# Mutating a nanobody against a DUF1330 protein

The target, a DUF1330 domain-containing protein from Bacteroidota: MAITLMVSIKVEDFAKWKAAFDAAASMREKMGIKILGIFQEVVDERSVSLISEYPSLEVAKAILASPEWEAAQQKAGVIGGFQVTYFNKVQ

The starting binder, a 113-residue nanobody: EVQLVESGGGVVQPGGSLRLSCVASRILSRFGWTAWYRQTPGNQRDWLATIYGFGVENYADSVKGRFTVSRDNAKNTVYLQMNSLRPEDTALYYCRDSEAKYWGQGTLVTVSS

Co-folded model of the target and the binder:
């Protein structure tokens, strides 16, 4: 039912990205998205990974393919590295 | 493939209202999305609003509080209710569904006195 995602991105500026991310909290709540962790790569602080839980695989795929998702990534300064992996939670 | 036809555009005065319709050729997915955009000459299409099959709505800041997106599954139709219209809302309005490959012709909205 619920699905775990790992999203890895490269951002132009972490503080800018984090501010935009925080500002979207109410929309994530409406969509049923839970943030489980936010991580920076140990050497490159602009390499960011998020672990999150979405209501279902179908909902996750719809949101990530949506026009407002794309616009939000550009506004937040995501410049590359976008990778998404879908996980079943084992433990 | 889903094909969409926009309608309901016209000429209105500032402060006026219009409701646009986006009629789909097939039953809209409960997991997909339908979104509204607008375009002025020489510019790219601007996203305005999205409605998901699971009922969540999202809006661009420029139209929040003035525009409302809604979906009538029985009619395979998504609406855009536009209130408090301003001259800068003048544009060609398009809808798109997550399953659509092509843009429609759009519907023209002109806001002028």
């Amino acid at each position: 039912m619920a699905i775990t995602l790992m999203v890895s991105i490269k951002v132009e500026d972490f503080a800018k990205w984090k501010a935009a991310f925080d500002a979207a909290a109410s929309m994530r709540e409406k969509m049923g998205i839970k943030i489980l962790g936010i991580f920076q790569e140990v050497v490159d602080e602009r390499s960011v990974s998020l672990i999150s839980e979405y209501p279902s695989l179908e909902v996750a795929k719809a949101i990530l393919a949506s026009p407002e998702w794309e616009a939000a990534q550009q506004k937040a300064g995501v410049i590359g590295g976008f990778q998404v992996t879908y996980f079943n939670k084992v433990q | 493939e889903v094909q969409l036809v926009e309608s309901g555009g016209g000429v209105v005065q500032p402060g006026g209202s219009l409701r646009l319709s986006c009629v789909a050729s097939r039953i809209l997915s409960r997991f997909g999305w339908t979104a509204w955009y607008r375009q002025t000459p020489g510019n790219q299409r601007d996203w305005l609003a999205t409605i998901y099959g699971f009922g969540v709505e999202n809006y661009a800041d420029s139209v929040k509080g003035r525009f409302t997106v809604s979906r009538d599954n029985a009619k395979n139709t998504v609406y855009l209710q536009m209130n408090s219209l301003r001259p800068e809302d003048t544009a060609l309005y398009y809808c798109r569904d997550s399953e659509a490959k092509y843009w429609g012709q759009g519907t023209l909205v002109t806001v002028s006195s």

The site is mostly helical. The target offers nonpolar surface at Met27, Met31, Val59, Ala62, Ile63, Ala65, Pro67 and Ala71, charges at Lys30, Glu58, Glu68 and Lys75, and a loop residue, Ser66. The binder meets it with its CDR1 and CDR2 loops and part of its framework.

All structures and binding effects here come from computer prediction, not laboratory measurement. Each variant carries one mutation in the binder and is compared with the baseline, the best design so far. Numbering runs sequentially along each chain rather than following an antibody scheme.

## Tyrosine 52 to serine

Tyr52, in CDR2, lies against target Met31, Ala62, Ile63, Ser66 and Glu68, and hydrogen-bonds to the last two. Is serine here good or bad for binding?

Bad, by prediction, and the variant cannot be placed reliably on the target. Serine keeps a hydroxyl, but probably lacks both the reach for those hydrogen bonds and the bulk to cover the nonpolar surface.

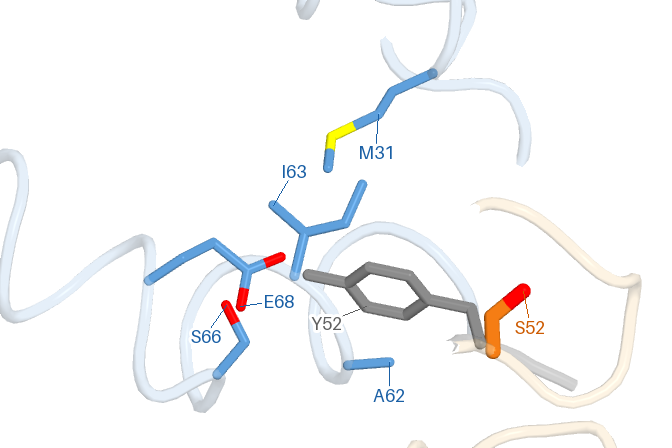
Tyrosine 52 to serine, overlaid on the baseline pose near target Met31, Ile63, Ser66 and Glu68, with the old side chain gray, the new one orange and target residues blue. Here and below, any dashes link polar atoms that lie close in one sampled model; the text counts only contacts that most of the models share.

## Asparagine 58 to lysine

The binder's Asn58, in CDR2, rests against target Met27 and Glu68. Does a lysine variant bind more tightly or more loosely than the baseline?

More loosely, the prediction says, with no dependable binding arrangement. Lysine might pair with Glu68, but its charge may sit poorly near the target's methionines and Lys30.

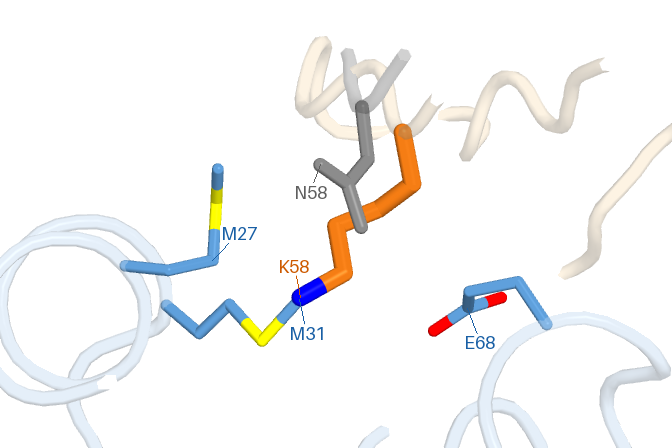
Asparagine 58 to lysine, with target Met27, Met31 and Glu68.

## Alanine 35 to glutamine

Ala35, in CDR1, only grazes target Pro67. Would glutamine hurt how the binder sticks?

Yes, it is predicted to hurt, and the binder's position becomes uncertain. There may be too little room beside the proline for a longer, polar side chain.

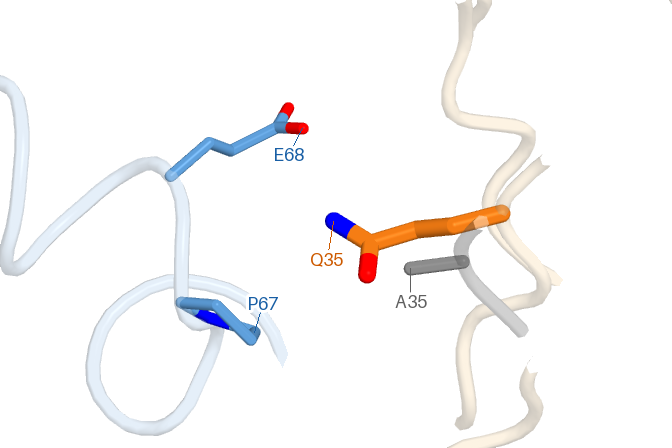
Alanine 35 to glutamine, with target Pro67 and Glu68.

## Phenylalanine 31 to threonine

The binder's Phe31, in CDR1, leans on target Glu58. Does threonine represent an improvement?

Yes, a predicted improvement, and this variant becomes the baseline. Thr31 still touches Glu58, while binder Thr50 loses its hydrogen bond to target Glu68 and Tyr52 stops pressing against that residue. The contacts do not explain the gain, though a small polar group may suit an acidic neighbor better than a nonpolar ring does.

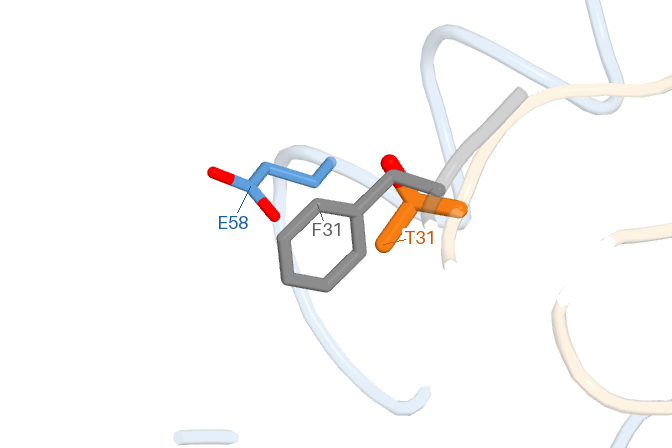
Phenylalanine 31 to threonine, with target Glu58.

## Glycine 32 to tyrosine

Gly32, in CDR1, makes only glancing contact with target Ala62. Is tyrosine good or bad here?

Very bad: predicted binding falls sharply, and no trustworthy complex emerges. The ring may crowd the target's helix, or the loop may need a backbone shape that glycine adopts most easily.

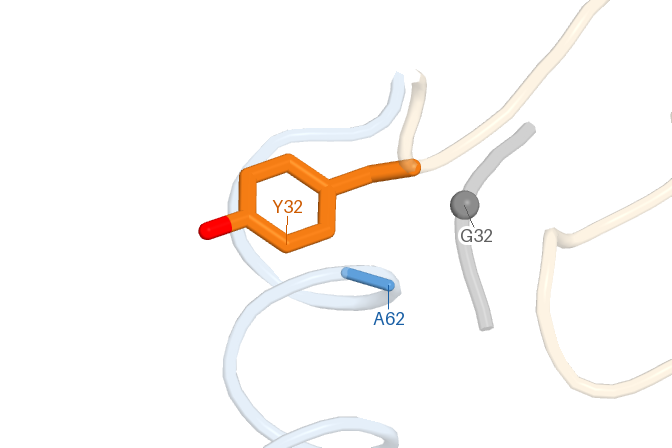
Glycine 32 to tyrosine, with target Ala62.

## Tyrosine 52 to valine

In the current baseline, Tyr52 touches target Met31, Ile63 and Ser66 and hydrogen-bonds to Ser66 and Glu68. Does valine make binding tighter or looser?

Much looser in the prediction, with the binder's placement unresolved. Valine is nonpolar, but it is short and its side chain forms no hydrogen bonds, so it probably replaces little of what tyrosine does.

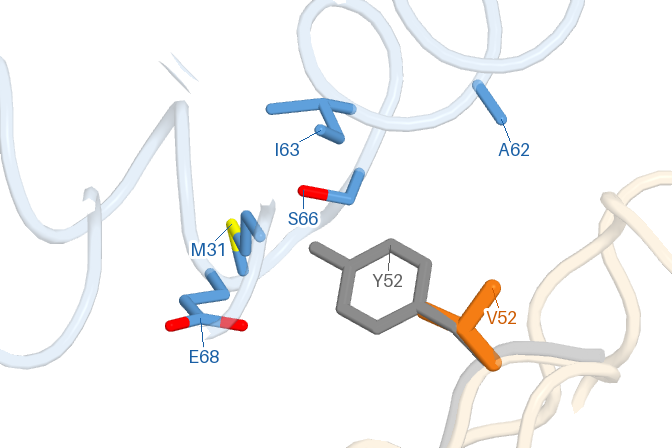
Tyrosine 52 to valine, overlaid on the baseline pose near target Met31, Ile63, Ser66 and Glu68.

## Glycine 32 to lysine

Would lysine in place of Gly32, which just brushes target Ala62, hurt binding?

Yes, it is expected to hurt. Lys32 and Tyr52 both settle against Ala62, and Thr50 and Tyr52 recover their lost contacts with target Glu68. However, Thr31 leaves target Glu58, and binder Trp33 loses both its packing against Ala62 and its hydrogen bond to that residue's backbone. As with tyrosine, a large side chain here seems to disturb CDR1.

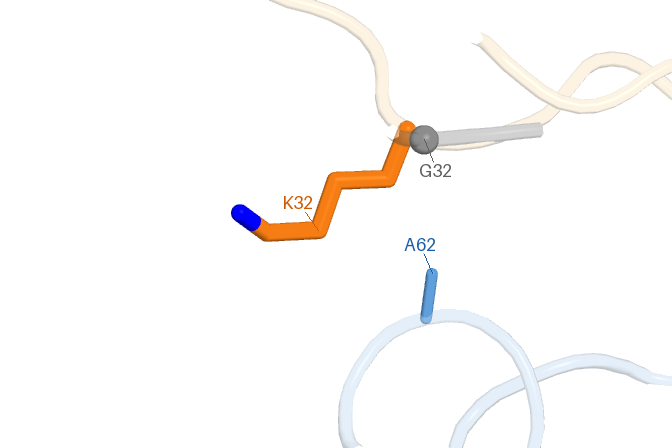
Glycine 32 to lysine, with target Ala62.

## Phenylalanine 54 to leucine

Phe54, in CDR2, covers target Val59 and Ile63. Is leucine an improvement?

No, a predicted regression. Leu54 keeps Val59 but loses Ile63, although Thr50 and Tyr52 again recover their contacts with target Glu68. A broad aromatic ring probably covers this nonpolar patch better than a smaller, branched chain.

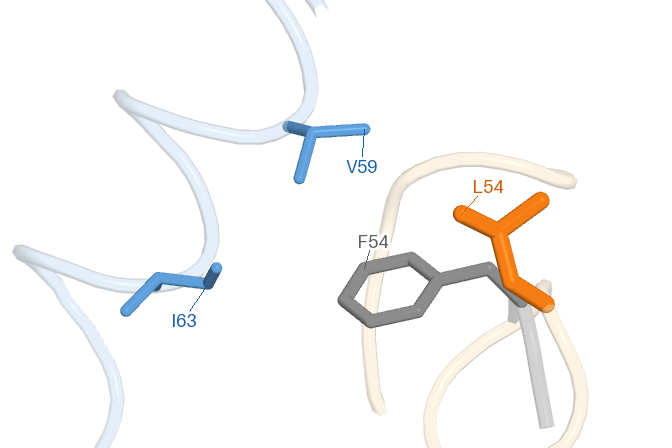
Phenylalanine 54 to leucine, with target Val59 and Ile63.

## Tyrosine 52 to lysine

Tyr52 bridges target Met31 and Ile63 and the polar pair Ser66 and Glu68. Good or bad for binding: lysine in its place?

Bad, by a wide predicted margin, and no convincing docking is found. Lysine has length and a charge opposite to Glu68, yet like serine and valine it lacks the rigid, hydroxyl-tipped ring that this spot appears to need.

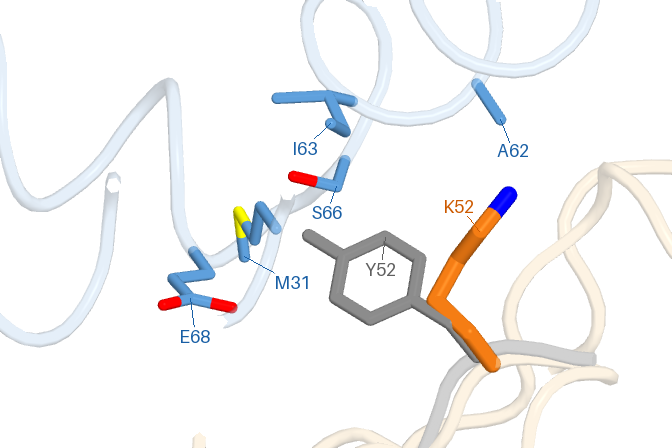
Tyrosine 52 to lysine, overlaid on the baseline pose near target Met31, Ile63, Ser66 and Glu68.

## Valine 56 to tyrosine

Val56, in CDR2, sits against target Lys30 and Met31. Does a tyrosine variant hold on more tightly or more loosely?

More loosely, as modelled. Tyr56 keeps both contacts and adds target Met27, but binder Asn58 loses its own contact with Met27 and a hydrogen bond to target Glu68. Tyr52 also shifts its packing from Ser66 to Glu68. The larger ring seems to gain surface at its neighbors' expense.

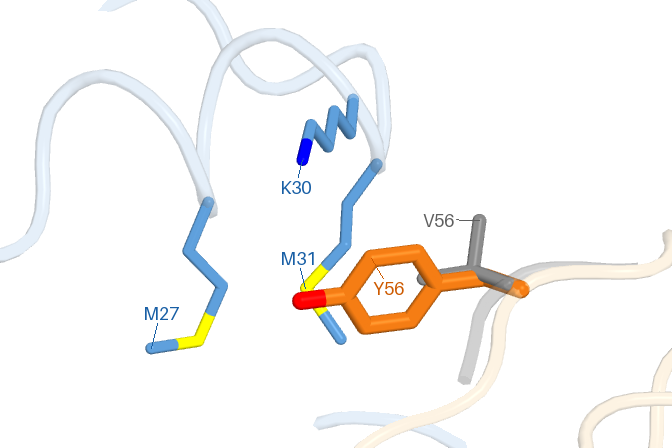
Valine 56 to tyrosine, with target Met27, Lys30 and Met31.

## Valine 56 to alanine

Would trimming Val56 to alanine, beside target Lys30 and Met31, hurt binding?

Yes, weaker binding is predicted. Ala56 loses Lys30 and scarcely reaches Met31. Binder Ala35 moves against target Pro67, and Thr50 and Tyr52 against Glu68, but this apparently does not make up for the missing bulk.

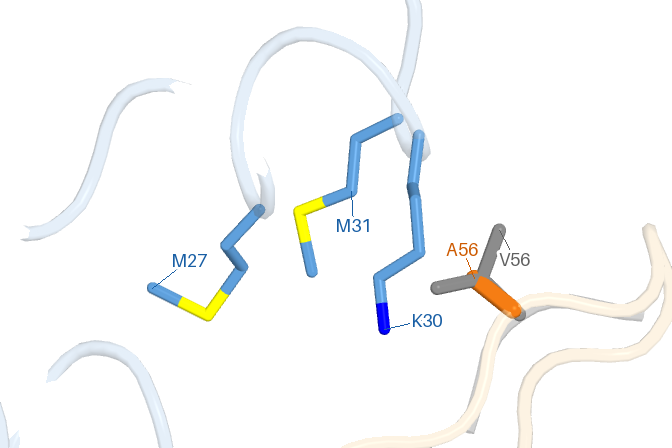
Valine 56 to alanine, with target Met27, Lys30 and Met31.

## Tryptophan 33 to aspartate

Trp33, in CDR1, spreads across target Ala62, Ala65, Ser66 and Pro67 and hydrogen-bonds to the backbone of Ala62. Does aspartate improve on it?

No, it is a large predicted regression, leaving the fit to the target in doubt. A short, charged group is probably a poor cover for this mostly nonpolar stretch, and it cannot donate the hydrogen bond.

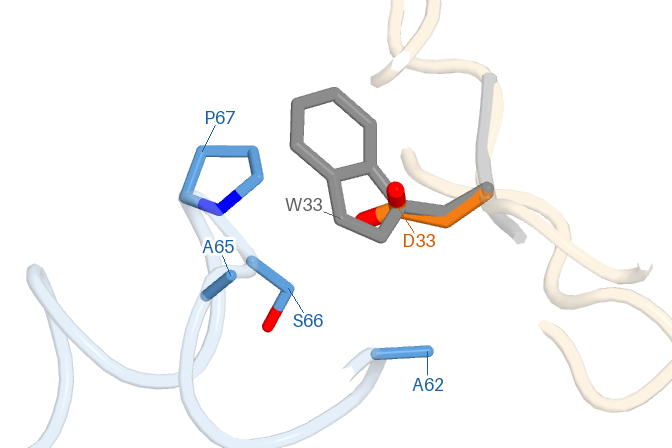
Tryptophan 33 to aspartate, overlaid on the baseline pose near target Ala62, Ala65, Ser66 and Pro67.

## Tryptophan 33 to methionine

Is methionine good or bad in place of Trp33, on the same target stretch from Ala62 to Pro67?

Very bad, according to the prediction, again without a reliable complex. Nonpolar character alone seems insufficient. Tryptophan's flat face, its ring NH, or both are likely to matter.

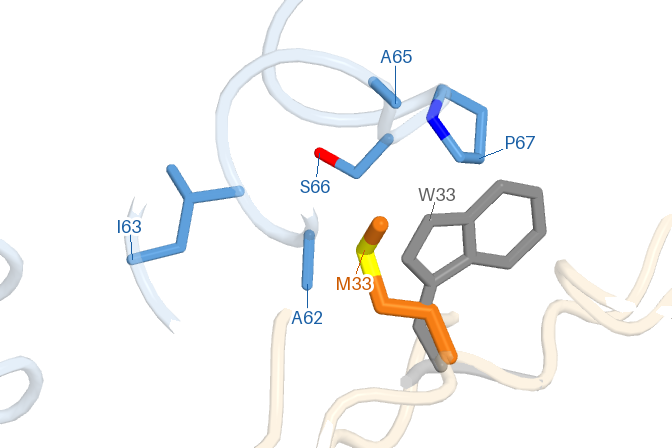
Tryptophan 33 to methionine, overlaid on the baseline pose near target Ala62, Ala65, Ser66 and Pro67.

## Phenylalanine 54 to tyrosine

Phe54 lies over target Val59 and Ile63. Does tyrosine tighten or loosen binding?

It is predicted to tighten it, and this variant becomes the baseline, keeping Thr31. Tyr54 retains Val59, trades Ile63 for target Met31, and hydrogen-bonds to the Met31 backbone. Thr50 and Tyr52 engage target Glu68 more fully, while Tyr52 stops packing against Ser66 and binder Asp61 loses its salt bridge to target Lys75. Unlike leucine, tyrosine preserves the ring, and its hydroxyl plausibly adds an anchor.

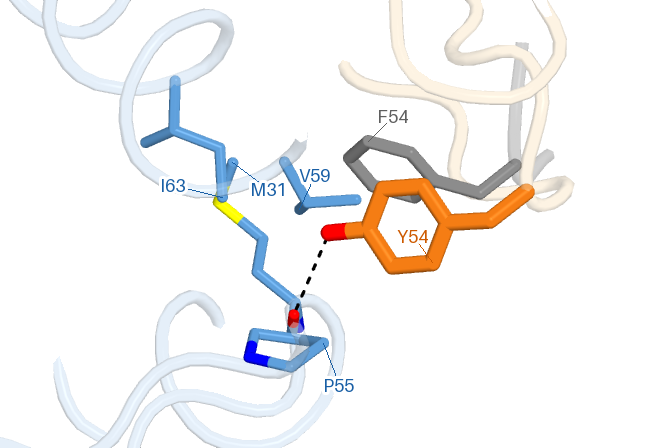
Phenylalanine 54 to tyrosine, with target Met31, Pro55, Val59 and Ile63.

## Valine 56 to phenylalanine

Val56 still touches target Lys30 and Met31 in this baseline. Would phenylalanine hurt?

Yes, it is predicted to hurt badly, and the binder has no well-defined position. Taken with tyrosine and alanine, this suggests a space sized for valine, which rings overfill and a methyl group underfills.

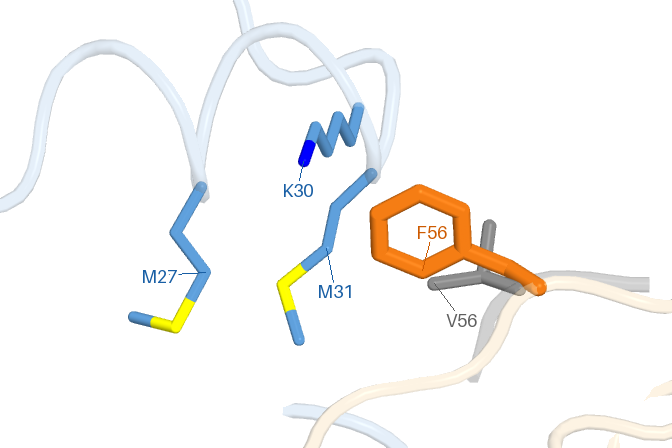
Valine 56 to phenylalanine, with target Met27, Lys30 and Met31.

## Asparagine 58 to phenylalanine

The binder's Asn58 now hydrogen-bonds to target Lys30 and Glu68. Is phenylalanine an improvement?

Yes, predicted binding improves, and this variant becomes the baseline. Phe58 gives up those bonds and nestles against target Met27, Met31 and Glu68. Binder Ala35 gains contact with target Pro67, Trp47 reaches Ala71, and the salt bridge from Asp61 to Lys75 returns.

There are losses too: Tyr54 leaves Val59 and no longer bonds to the Met31 backbone, and binder Glu57 loses a backbone hydrogen bond to Lys30. Covering the methionines with a ring probably outweighs these, which also fits the poorer result with charged lysine.

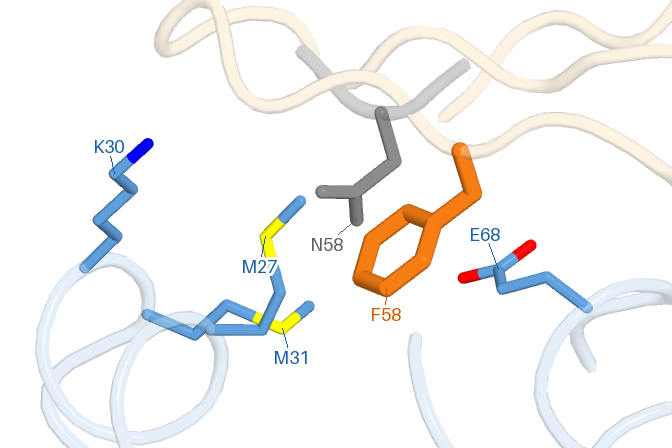
Asparagine 58 to phenylalanine, with target Met27, Lys30, Met31 and Glu68.

## Glutamate 99 to aspartate

Glu99, in CDR3, makes no consistent contact with the target. Is aspartate good or bad?

Neither: predicted binding is about the same, so the baseline stays. Asp99 also remains clear of the target, and shortening a side chain there while keeping its charge probably changes little.

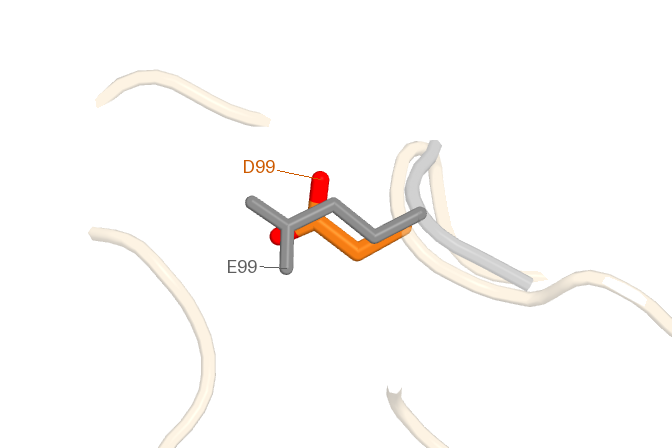
Glutamate 99 to aspartate, with no target residue close enough to be drawn.

## The resulting design

The best design combines phenylalanine 31 to threonine, phenylalanine 54 to tyrosine and asparagine 58 to phenylalanine. It is predicted to bind far better than the starting nanobody, with a confidently modelled interface.

Its sequence: EVQLVESGGGVVQPGGSLRLSCVASRILSRTGWTAWYRQTPGNQRDWLATIYGYGVEFYADSVKGRFTVSRDNAKNTVYLQMNSLRPEDTALYYCRDSEAKYWGQGTLVTVSS

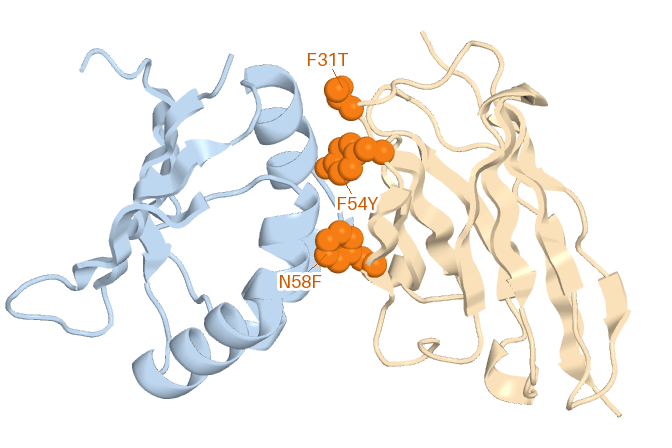
The whole final complex, with the target pale blue, the binder pale orange and the side chains that differ from the start as orange spheres.

## What this target wants from a binder

The predictions favor an aromatic core. Binder Trp33 covers the target from Ala62 to Pro67 and bonds to its backbone, while Tyr52 joins packing on Met31 and Ile63 with hydrogen bonds to Ser66 and Glu68. Every replacement tried at either position is predicted to weaken binding, usually greatly.

Around the target's methionines, the predictions favor phenylalanine at binder position 58, medium-sized valine at 56 and tyrosine at 54. Tyr54 touches only Met31 in the final design, so its hydrogen bond is not a fixed feature. Beside target Glu58, threonine is preferred to phenylalanine at binder position 31.

Binder Tyr37 and Trp47 against Pro67, Thr50 bonded to Glu68, and Asp61 paired with Lys75 complete the modelled interface, though none is tested by mutation.

The predictions argue against enlarging Gly32 or Ala35, putting a ring or an alanine at 56, removing the ring at 54, and placing lysine at 52 or 58 to meet target Glu68. They favor side chains that fit the available surface without displacing their neighbors.